# Reading a minibinder against a GNAT acetyltransferase, one substitution at a time

The target is a GNAT family N-acetyltransferase from Bacillota, a family whose members transfer acetyl groups. The binder is a 65-residue minibinder.

Target sequence: MKEIYETERLILRVLDKSHGDLVLDYYLRNKSFLEEWEPKRSEEFYTKEYQEEQLDKELSDINNKRSFKLWIFIKEDRSRIIGSVSFTNIIWGAFLFCYLGYKLDKDEINKGYMTEAVKKGVEIAFNEFGLHRIEANIMPRNKASLRVVDKLGFYNEGMAYKYLIINDKWEDHIHMVLLNENR

Starting binder sequence: MNEKQKRQRALQLIHEFDFLSRPMQILLESAERNGGKMTEAEQESMVSISGLMLDVIEEYIKVNR

This is the structural model for those sequences.
């Protein structure tokens, strides 16, 4: 895969450990925004060293074809990350499957950026990686996330009851699926 | 991490392992129906799932130290 992709308004990048400060800044700016939807992180998570190690792992996972993650920048302001899109747990062979995860900056919502980024990521997963099936697992009350995948043609395959623990509560998730019709 | 955070992370990892076990079970059932044989594509899937499962196990052990 390429290290840099462009959309109409965005730059999507594979990063390496030299970008640890950019990633740390994103997580610090968005800590309370993300905690509603994601498990809480340890104090170690909010260090440069931890983020550098995670970026090395991300690059290794790309090289080993286990996952890929693209960090999102606005073309006109590349000084800060505004989110990410990730395609994880790639199962090759008879499945050609992955999970989709995505997150944005609290100050960049409702501008169509998330849909634009996820659309590019799906094109990469289907056309460059040759995957057949992408699944996003989304809490029913996360209407913004559901709207993103709905706009991209994902369909509801069912409910995963008590799928993931978030803030001491096992939360239901909707299985939203997209199939590659050309695969 | 405090003990509450460790327990929550451990439960997440157990859940991830359980989800990976489902496609593995599909492969094992297919192989059983076919006299113990897997296609090359099925073997590739088993390698993929095993790698992902190993990652989960390694993180689980790390969390419980």
């Amino acid at each position: 895969m390429k290290e840099i992709y462009e959309t109409e308004r965005l730059i999507l990048r594979v990063l390496d450990k030299s970008h640890g400060d950019l990633v740390l800044d994103y997580y610090l700016r968005n800590k309370s925004f993300l905690e509603e939807w994601e498990p809480k992180r340890s104090e170690e998570f909010y260090t440069k060293e931890y983020q550098e190690e995670q970026l090395d792992k991300e690059l290794s996972d790309i090289n080993n074809k286990r996952s890929f993650k693209l960090w999102i920048f606005i073309k006109e302001d590349r000084s800060r990350i505004i989110g990410s899109v990730s395609f994880t747990n790639i199962i090759w062979g008879a499945f050609l499957f992955c999970y989709l995860g995505y997150k944005l900056d609290k100050d960049e919502i409702n501008k169509g950026y998330m849909t634009e980024a996820v659309k590019k990521g799906v094109e990469i997963a289907f056309n460059e990686f040759g995957l057949h099936r992408i699944e996003a697992n989304i809490m029913p009350r996360n209407k913004a996330s559901l709207r993103v995948v709905d706009k991209l043609g994902f369909y509801n395959e069912g409910m995963a009851y008590k799928y993931l623990i978030i803030n001491d509560k096992w939360e239901d998730h909707i299985h939203m699926v997209l199939l590659n019709e050309n695969r | 991490m405090n003990e509450k955070q460790k327990r929550q992370r451990a439960l997440q990892l157990i859940h991830e392992f359980d989800f990976l076990s489902r496609p593995m079970q599909i492969l094992l059932e297919s192989a059983e129906r076919n006299g113990g044989k897997m296609t090359e594509a099925e073997q590739e899937s088993m390698v993929s799932i095993s790698g992902l499962m190993l990652d989960v196990i390694e993180e689980y052990i790390k969390v419980n130290r």

Everything here about structure or binding is calculated; none of it has been measured at the bench.

The starting design lays two helices on the target. In helix 1, Lys4 forms a salt bridge with target Asp168, and Gln8 hydrogen-bonds to the same residue. Leu11 rests on Trp170, Gln12 on Pro39 and Ile165, and His15 and Phe19 on Tyr163. Further along, Pro23, Ile26 and Leu27 gather around Phe95. In helix 2, Ala41, Glu44, Ser45, Ser48 and Ile49 follow the target loop from Ile91 to Phe95, Leu52 meets Asn89, and Asp55 forms a salt bridge with Arg66.

Each mutant below is compared with the baseline, the best design so far.

## 1. F19H

Q: Phe19 is in helix 1. After the F19H substitution, which trades one aromatic ring for a smaller, more polar one, does binding to the target go down?

A: No, it is predicted to stay level, and the baseline keeps Phe19. Phe19 lies against target Tyr163, and His19 does the same. Leu11 loses its contact with Trp170. A likely reason for the small effect is that both side chains are aromatic and can face a tyrosine.

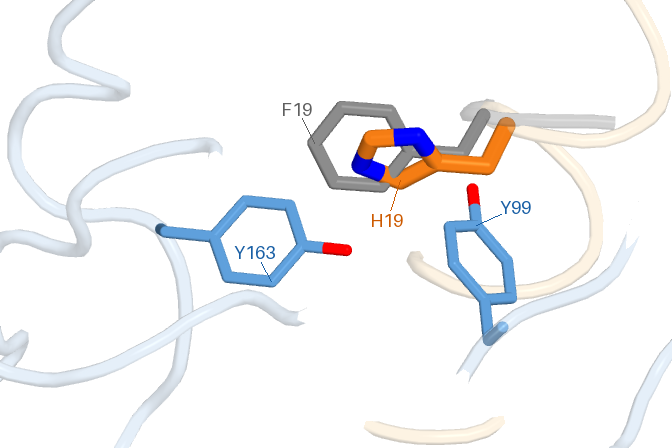
Close-up of F19H, with the old side chain gray, the new one orange, and target residues Tyr99 and Tyr163 blue. Only one of the repeated predictions is pictured each time, with dashes for its possible hydrogen bonds; some don't hold up in repeat predictions, and the text doesn't count them.

## 2. Q8E

Q: Gln8 is near the start of helix 1. How does Q8E, which swaps a neutral amide for a negative charge of similar size, affect the bound state?

A: The bound state is predicted to be stabilised, and Glu8 joins the baseline. Gln8 hydrogen-bonds to target Asp168. The side chain of Glu8 instead hydrogen-bonds to the backbone of Asn167 and Asp168 and rests on Ile165 and Ile166. It does sit near the negative charge of Asp168, a possible cost that the backbone bonds may outweigh. The neighbours shift too: Leu11 trades Trp170 for Ile165, His15 reaches Leu164, Glu16 hydrogen-bonds to Asn89, and Gln12 and Phe19 lose their contacts with Ile165 and Tyr163.

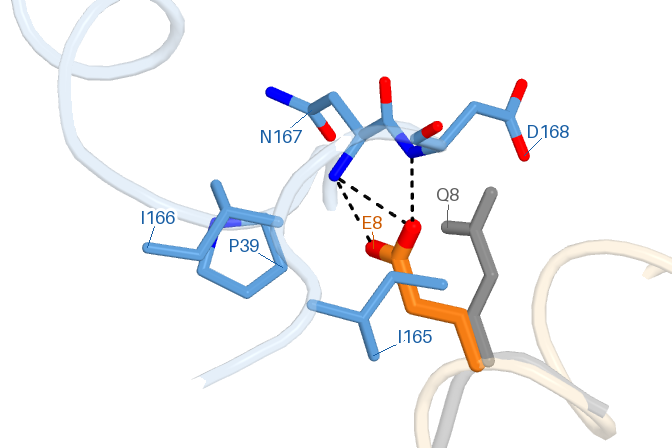
Close-up of Q8E with target residues Pro39, Ile165, Ile166, Asn167 and Asp168.

## 3. E8Y

Q: Would the E8Y mutant, with a bulky aromatic ring in place of the new glutamate, be a stronger or a weaker candidate for binding?

A: Much weaker, by prediction, so Glu8 stays. Glu8 holds the backbone of Asn167 and Asp168 and touches Ile165 and Ile166. For Tyr8 the modelled complex is too uncertain for any contact to be read from it. Tyrosine is larger and uncharged, so it may not fit where glutamate does, but the model cannot show how it fails.

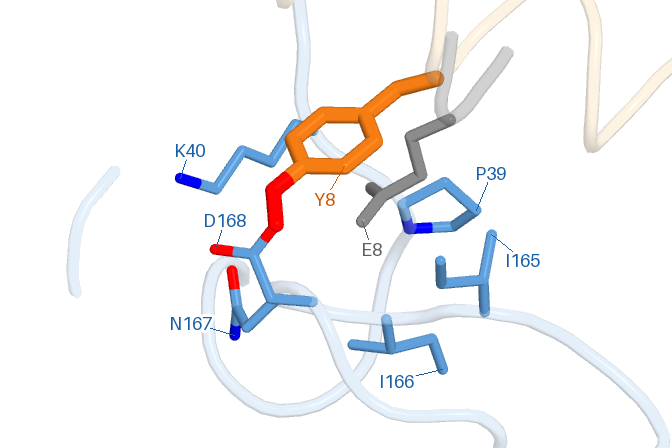
Close-up of E8Y with target residues Pro39, Lys40, Ile165, Ile166, Asn167 and Asp168.

## 4. H15I

Q: Thinking about H15I, in the middle of helix 1, which replaces a polar ring with a greasy branched chain: is it worth it?

A: Probably not; binding is predicted to fall, and His15 stays. The side chain of His15 hydrogen-bonds to the backbone of Tyr163 and lies against Tyr163 and Leu164. Ile15 touches Trp170 instead. Isoleucine's side chain cannot hydrogen-bond, which probably contributes. Glu8 also loses its backbone bonds to Asn167 and Asp168 and its contact with Ile166, while Gln12 gains Pro39.

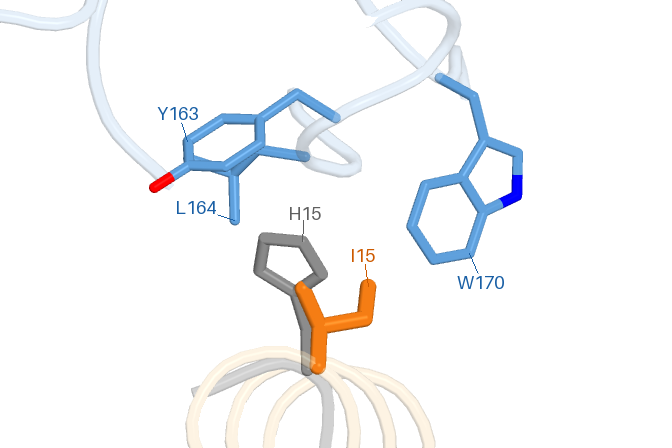
Close-up of H15I with target residues Tyr163, Leu164 and Trp170.

## 5. Q12L

Q: Gln12 is one turn of helix 1 after Glu8. Does binding go down after Q12L, which keeps a similar size but removes the polar group?

A: Yes, it is predicted to go down, so Gln12 stays. Gln12 rests on Leu164, and its side chain hydrogen-bonds to the backbone of Ile165. Leu12 keeps the first contact and loses the second, as expected of a side chain with nothing polar to offer. Glu8 again loses its bonds to the backbone of Asn167 and Asp168, along with its contact with Ile166.

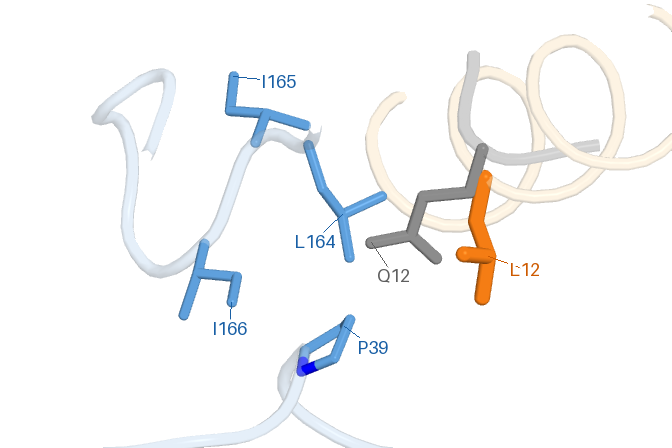
Close-up of Q12L with target residues Pro39, Leu164, Ile165 and Ile166.

## 6. L11I

Q: How would you characterise the impact of L11I, a swap between two greasy side chains of equal size but different branching?

A: The bound state is predicted to be destabilised, and Leu11 stays. Leu11 rests on Ile165; Ile11 touches both Ile165 and Trp170. Lys4 also gains a contact with Asp168, while His15 loses Leu164. These contacts do not account for the drop.

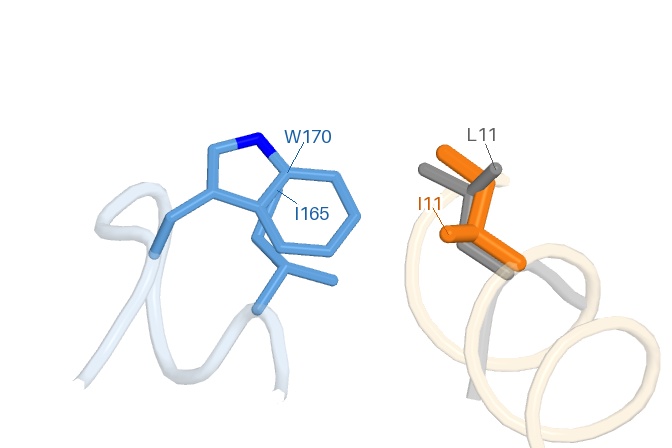
Close-up of L11I with target residues Ile165 and Trp170.

## 7. D55E

Q: Asp55 is towards the end of helix 2. Is D55E, the same charge on a longer arm, a stronger or a weaker candidate?

A: Neither; it is predicted to be equivalent, and the baseline keeps Asp55. Asp55 forms a salt bridge with target Arg66, with the like charge of Asp61 nearby. Glu55 keeps that bridge, adds one to target Lys57 and still has Asp61 close by. Elsewhere, Lys4 touches Asp168 and Leu11 touches Trp170. Retaining the negative charge is probably why little changes.

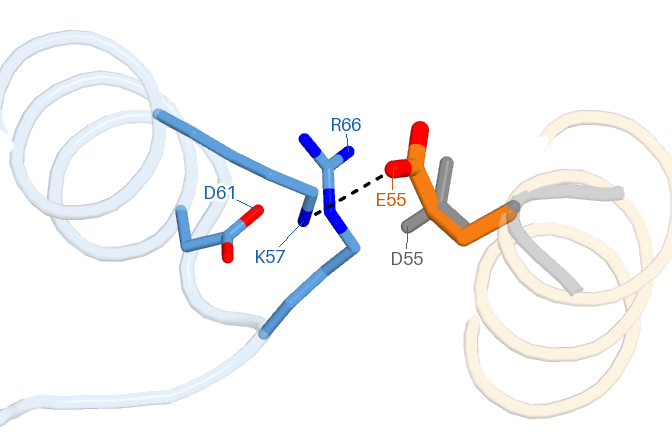
Close-up of D55E with target residues Lys57, Asp61 and Arg66.

## 8. P23I

Q: Pro23 is in the later part of helix 1. Is it worth replacing this rigid residue with a greasy, branched one, as P23I does?

A: Probably not; a fall in binding is predicted, and Pro23 stays. Pro23 touches target Ile91 and Phe95, whereas Ile23 keeps only Phe95. Lys4 gains a contact with Asp168. The lost contact is the visible change at this position, but it is not enough to establish a cause.

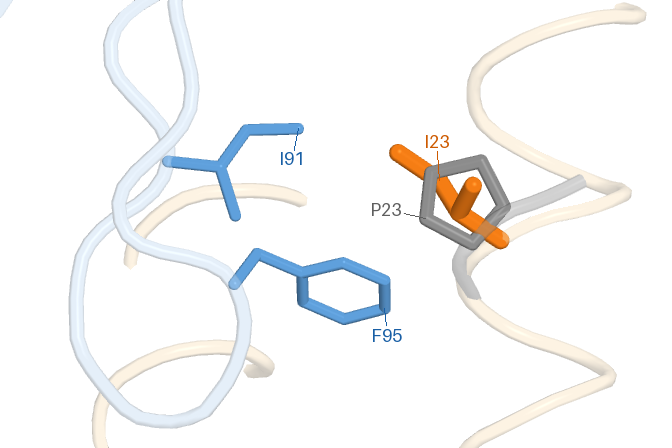
Close-up of P23I with target residues Ile91 and Phe95.

## 9. E42Y

Q: Glu42 is in helix 2, at the margin of the interface. After E42Y puts a large ring there, does binding go down?

A: Yes, the prediction is a decrease, and Glu42 stays. Glu42 only grazes target Ala94, while Tyr42 rests on it fully. Leu11 and Phe19 also gain Trp170 and Tyr163, but His15 loses Leu164 and Pro23 loses Ile91. Perhaps small Ala94 offers a big ring too little to repay those losses.

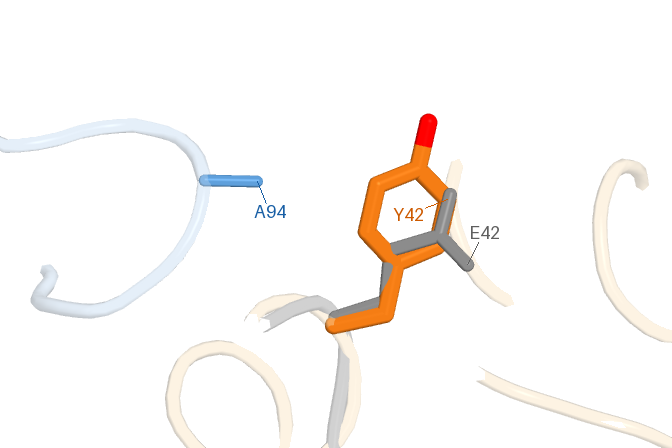
Close-up of E42Y with target residue Ala94.

## 10. E8L

Q: What does E8L, which removes the charge at position 8 and leaves a greasy side chain, do to the bound state?

A: It is predicted to destabilise it, so Glu8 stays. Leu8 still touches Ile165 but loses Ile166 and the hydrogen bonds to the backbone of Asn167 and Asp168. Leucine cannot replace those bonds, a likely part of the drop, even though it also removes the like charge beside Asp168. Phe19 gains Tyr163, while Leu11 and His15 lose Ile165 and Leu164.

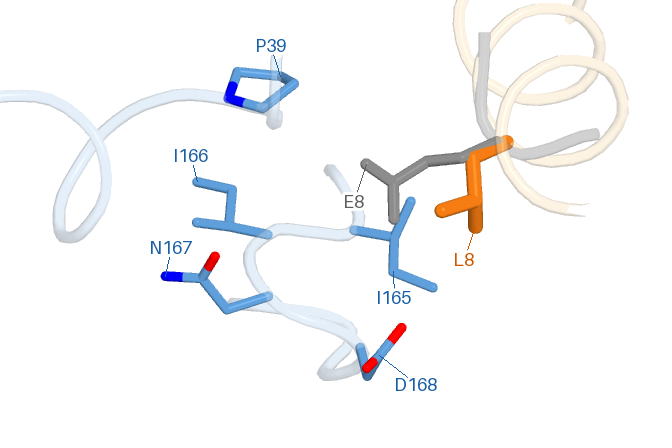
Close-up of E8L with target residues Pro39, Ile165, Ile166, Asn167 and Asp168.

## 11. P23K

Q: Position 23 again, this time with a long, positively charged side chain. Is the P23K mutant a stronger or a weaker candidate?

A: Much stronger, by prediction, and Lys23 joins Glu8 in the baseline. Like Ile23, Lys23 keeps Phe95 and loses Ile91, so that loss cannot be what decides the outcome here. Lysine differs in its charge and length: its carbon chain can lie by Phe95 while its charged end stays in water, which is a plausible reason but not a proven one. Lys4, Leu11 and Ile26 also gain contacts with Asp168, Trp170 and Phe95, while Glu8 loses its bond to the backbone of Asp168.

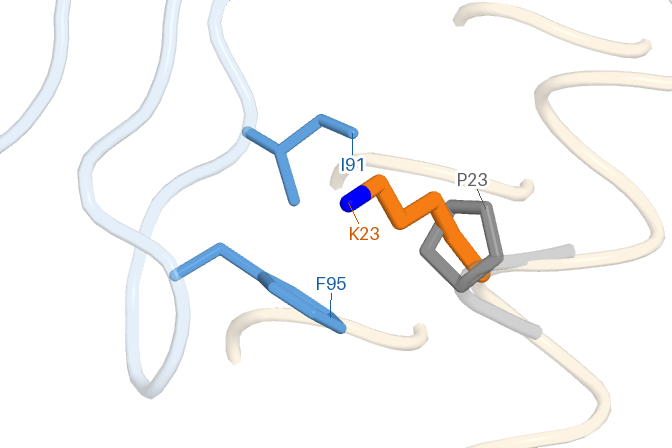
Close-up of P23K with target residues Ile91 and Phe95.

## 12. E8Y again

Q: Thinking about E8Y once more, now with Lys23 in place: is it worth it?

A: Probably not; binding is again predicted to fall, and Glu8 stays. This time the contacts can be read. Tyr8 touches Ile165 and Asp168 and hydrogen-bonds to Asp168, but it gives up Ile166 and Glu8's bond to the backbone of Asn167. Leu11 also loses Ile165. Bonding to Asp168 seems a poor exchange for Glu8's hold on the backbone.

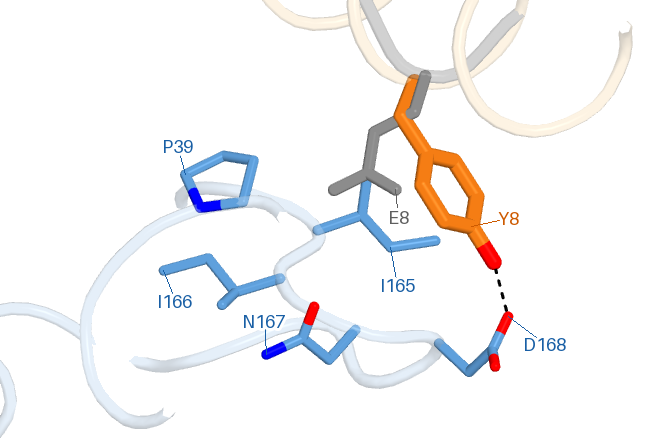
Close-up of E8Y on the Lys23 baseline, with target residues Pro39, Ile165, Ile166, Asn167 and Asp168.

## 13. K4Q

Q: Lys4 is at the start of helix 1. Does binding go down when K4Q removes its positive charge?

A: No, it is predicted to hold level, and the baseline keeps Lys4. Lys4 touches Asp168 and forms a salt bridge with it; Gln4 keeps only the touch. Meanwhile Gln5 hydrogen-bonds to the backbone of target Lys40, and Glu8 to that of Asp168. These gains may offset the lost bridge.

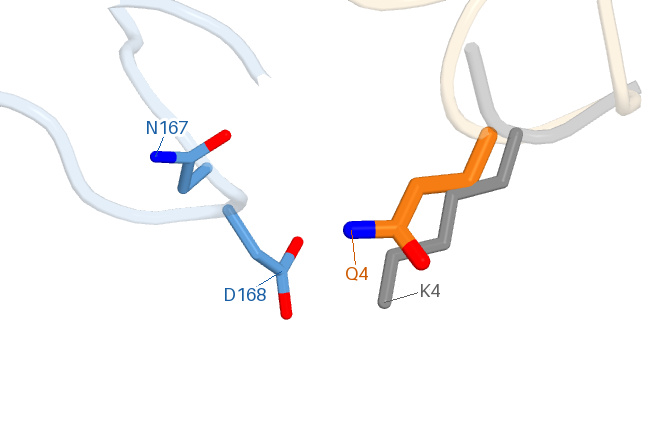
Close-up of K4Q with target residues Asn167 and Asp168.

## 14. R9F

Q: Arg9 is in helix 1, between the contact positions. How does R9F, a charged chain exchanged for a greasy ring, affect the bound state?

A: It is predicted to be destabilised, and Arg9 stays. Neither Arg9 nor Phe9 has a lasting contact with the target. Glu8 gains a bond to the backbone of Asp168, and Ile26 loses Phe95. The contacts leave the drop largely unexplained.

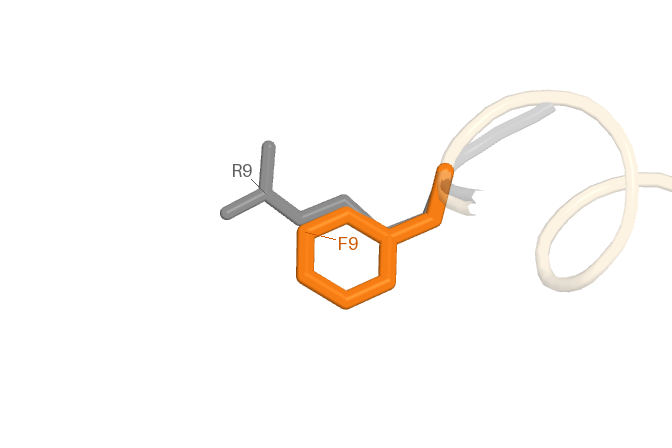
Close-up of R9F, where no target residue is near enough to be drawn.

## 15. S45A

Q: Ser45 is in helix 2. Is S45A, which removes only a small polar group, a stronger or a weaker candidate?

A: Neither; equivalent binding is predicted, and the baseline keeps Ser45. The side chain of Ser45 hydrogen-bonds to the backbone of Trp92 and Ala94 and rests on Phe95. Ala45 keeps only Phe95, while Glu8 gains a bond to the backbone of Asp168. Perhaps being small matters more here than being polar.

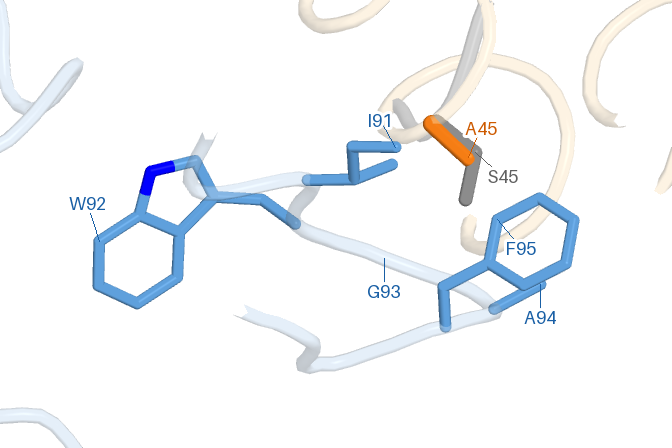
Close-up of S45A with target residues Ile91, Trp92, Gly93, Ala94 and Phe95.

## The final design

The best design is the starting one with two substitutions, Q8E and P23K. It is predicted to bind far better than the start, and its modelled interface is confident.

Final binder sequence: MNEKQKRERALQLIHEFDFLSRKMQILLESAERNGGKMTEAEQESMVSISGLMLDVIEEYIKVNR

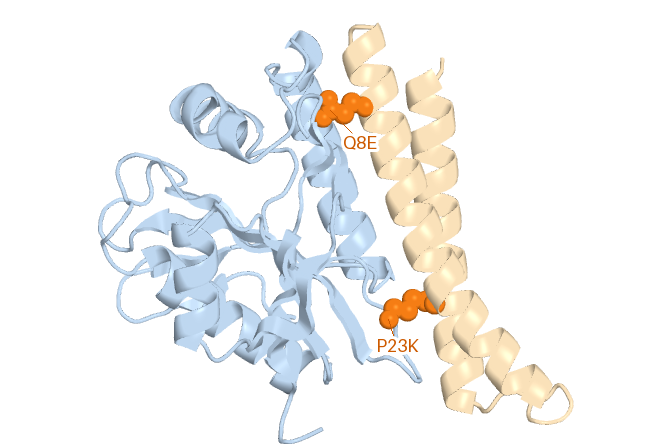
The whole final complex, target pale blue and binder pale orange, with the side chains that differ from the start shown as orange spheres.

## What this target wants from a binder

The predictions favor a helix 1 that meets the strand from Tyr163 to Ile166 and the loop after it with polar side chains able to reach the backbone. Position 8 wants glutamate: glutamine, leucine and tyrosine all rank lower. Position 12 favors glutamine over leucine, and position 15 histidine over isoleucine. At position 11 leucine beats isoleucine, for reasons the contacts do not show.

Position 23, beside Phe95, favors lysine over proline and isoleucine. Its benefit looks tied to charge and length, though that remains an inference.

Some positions are tolerant. Position 19 accepts either aromatic ring tried, position 55 either acid, position 45 serine or alanine, and position 4 lysine or glutamine. In helix 2, Ala41, Glu44, Ser48, Ile49 and Leu52 line the loop from Asn89 to Ala94, but they were never varied, so their worth is untested.

What to avoid, by these predictions, is trading a side chain that bonds to the target's backbone for a greasy one at positions 8, 12 and 15, or adding a large ring at positions 9 and 42. More contact is not always better: Tyr42 gains contact with Ala94 and still ranks lower.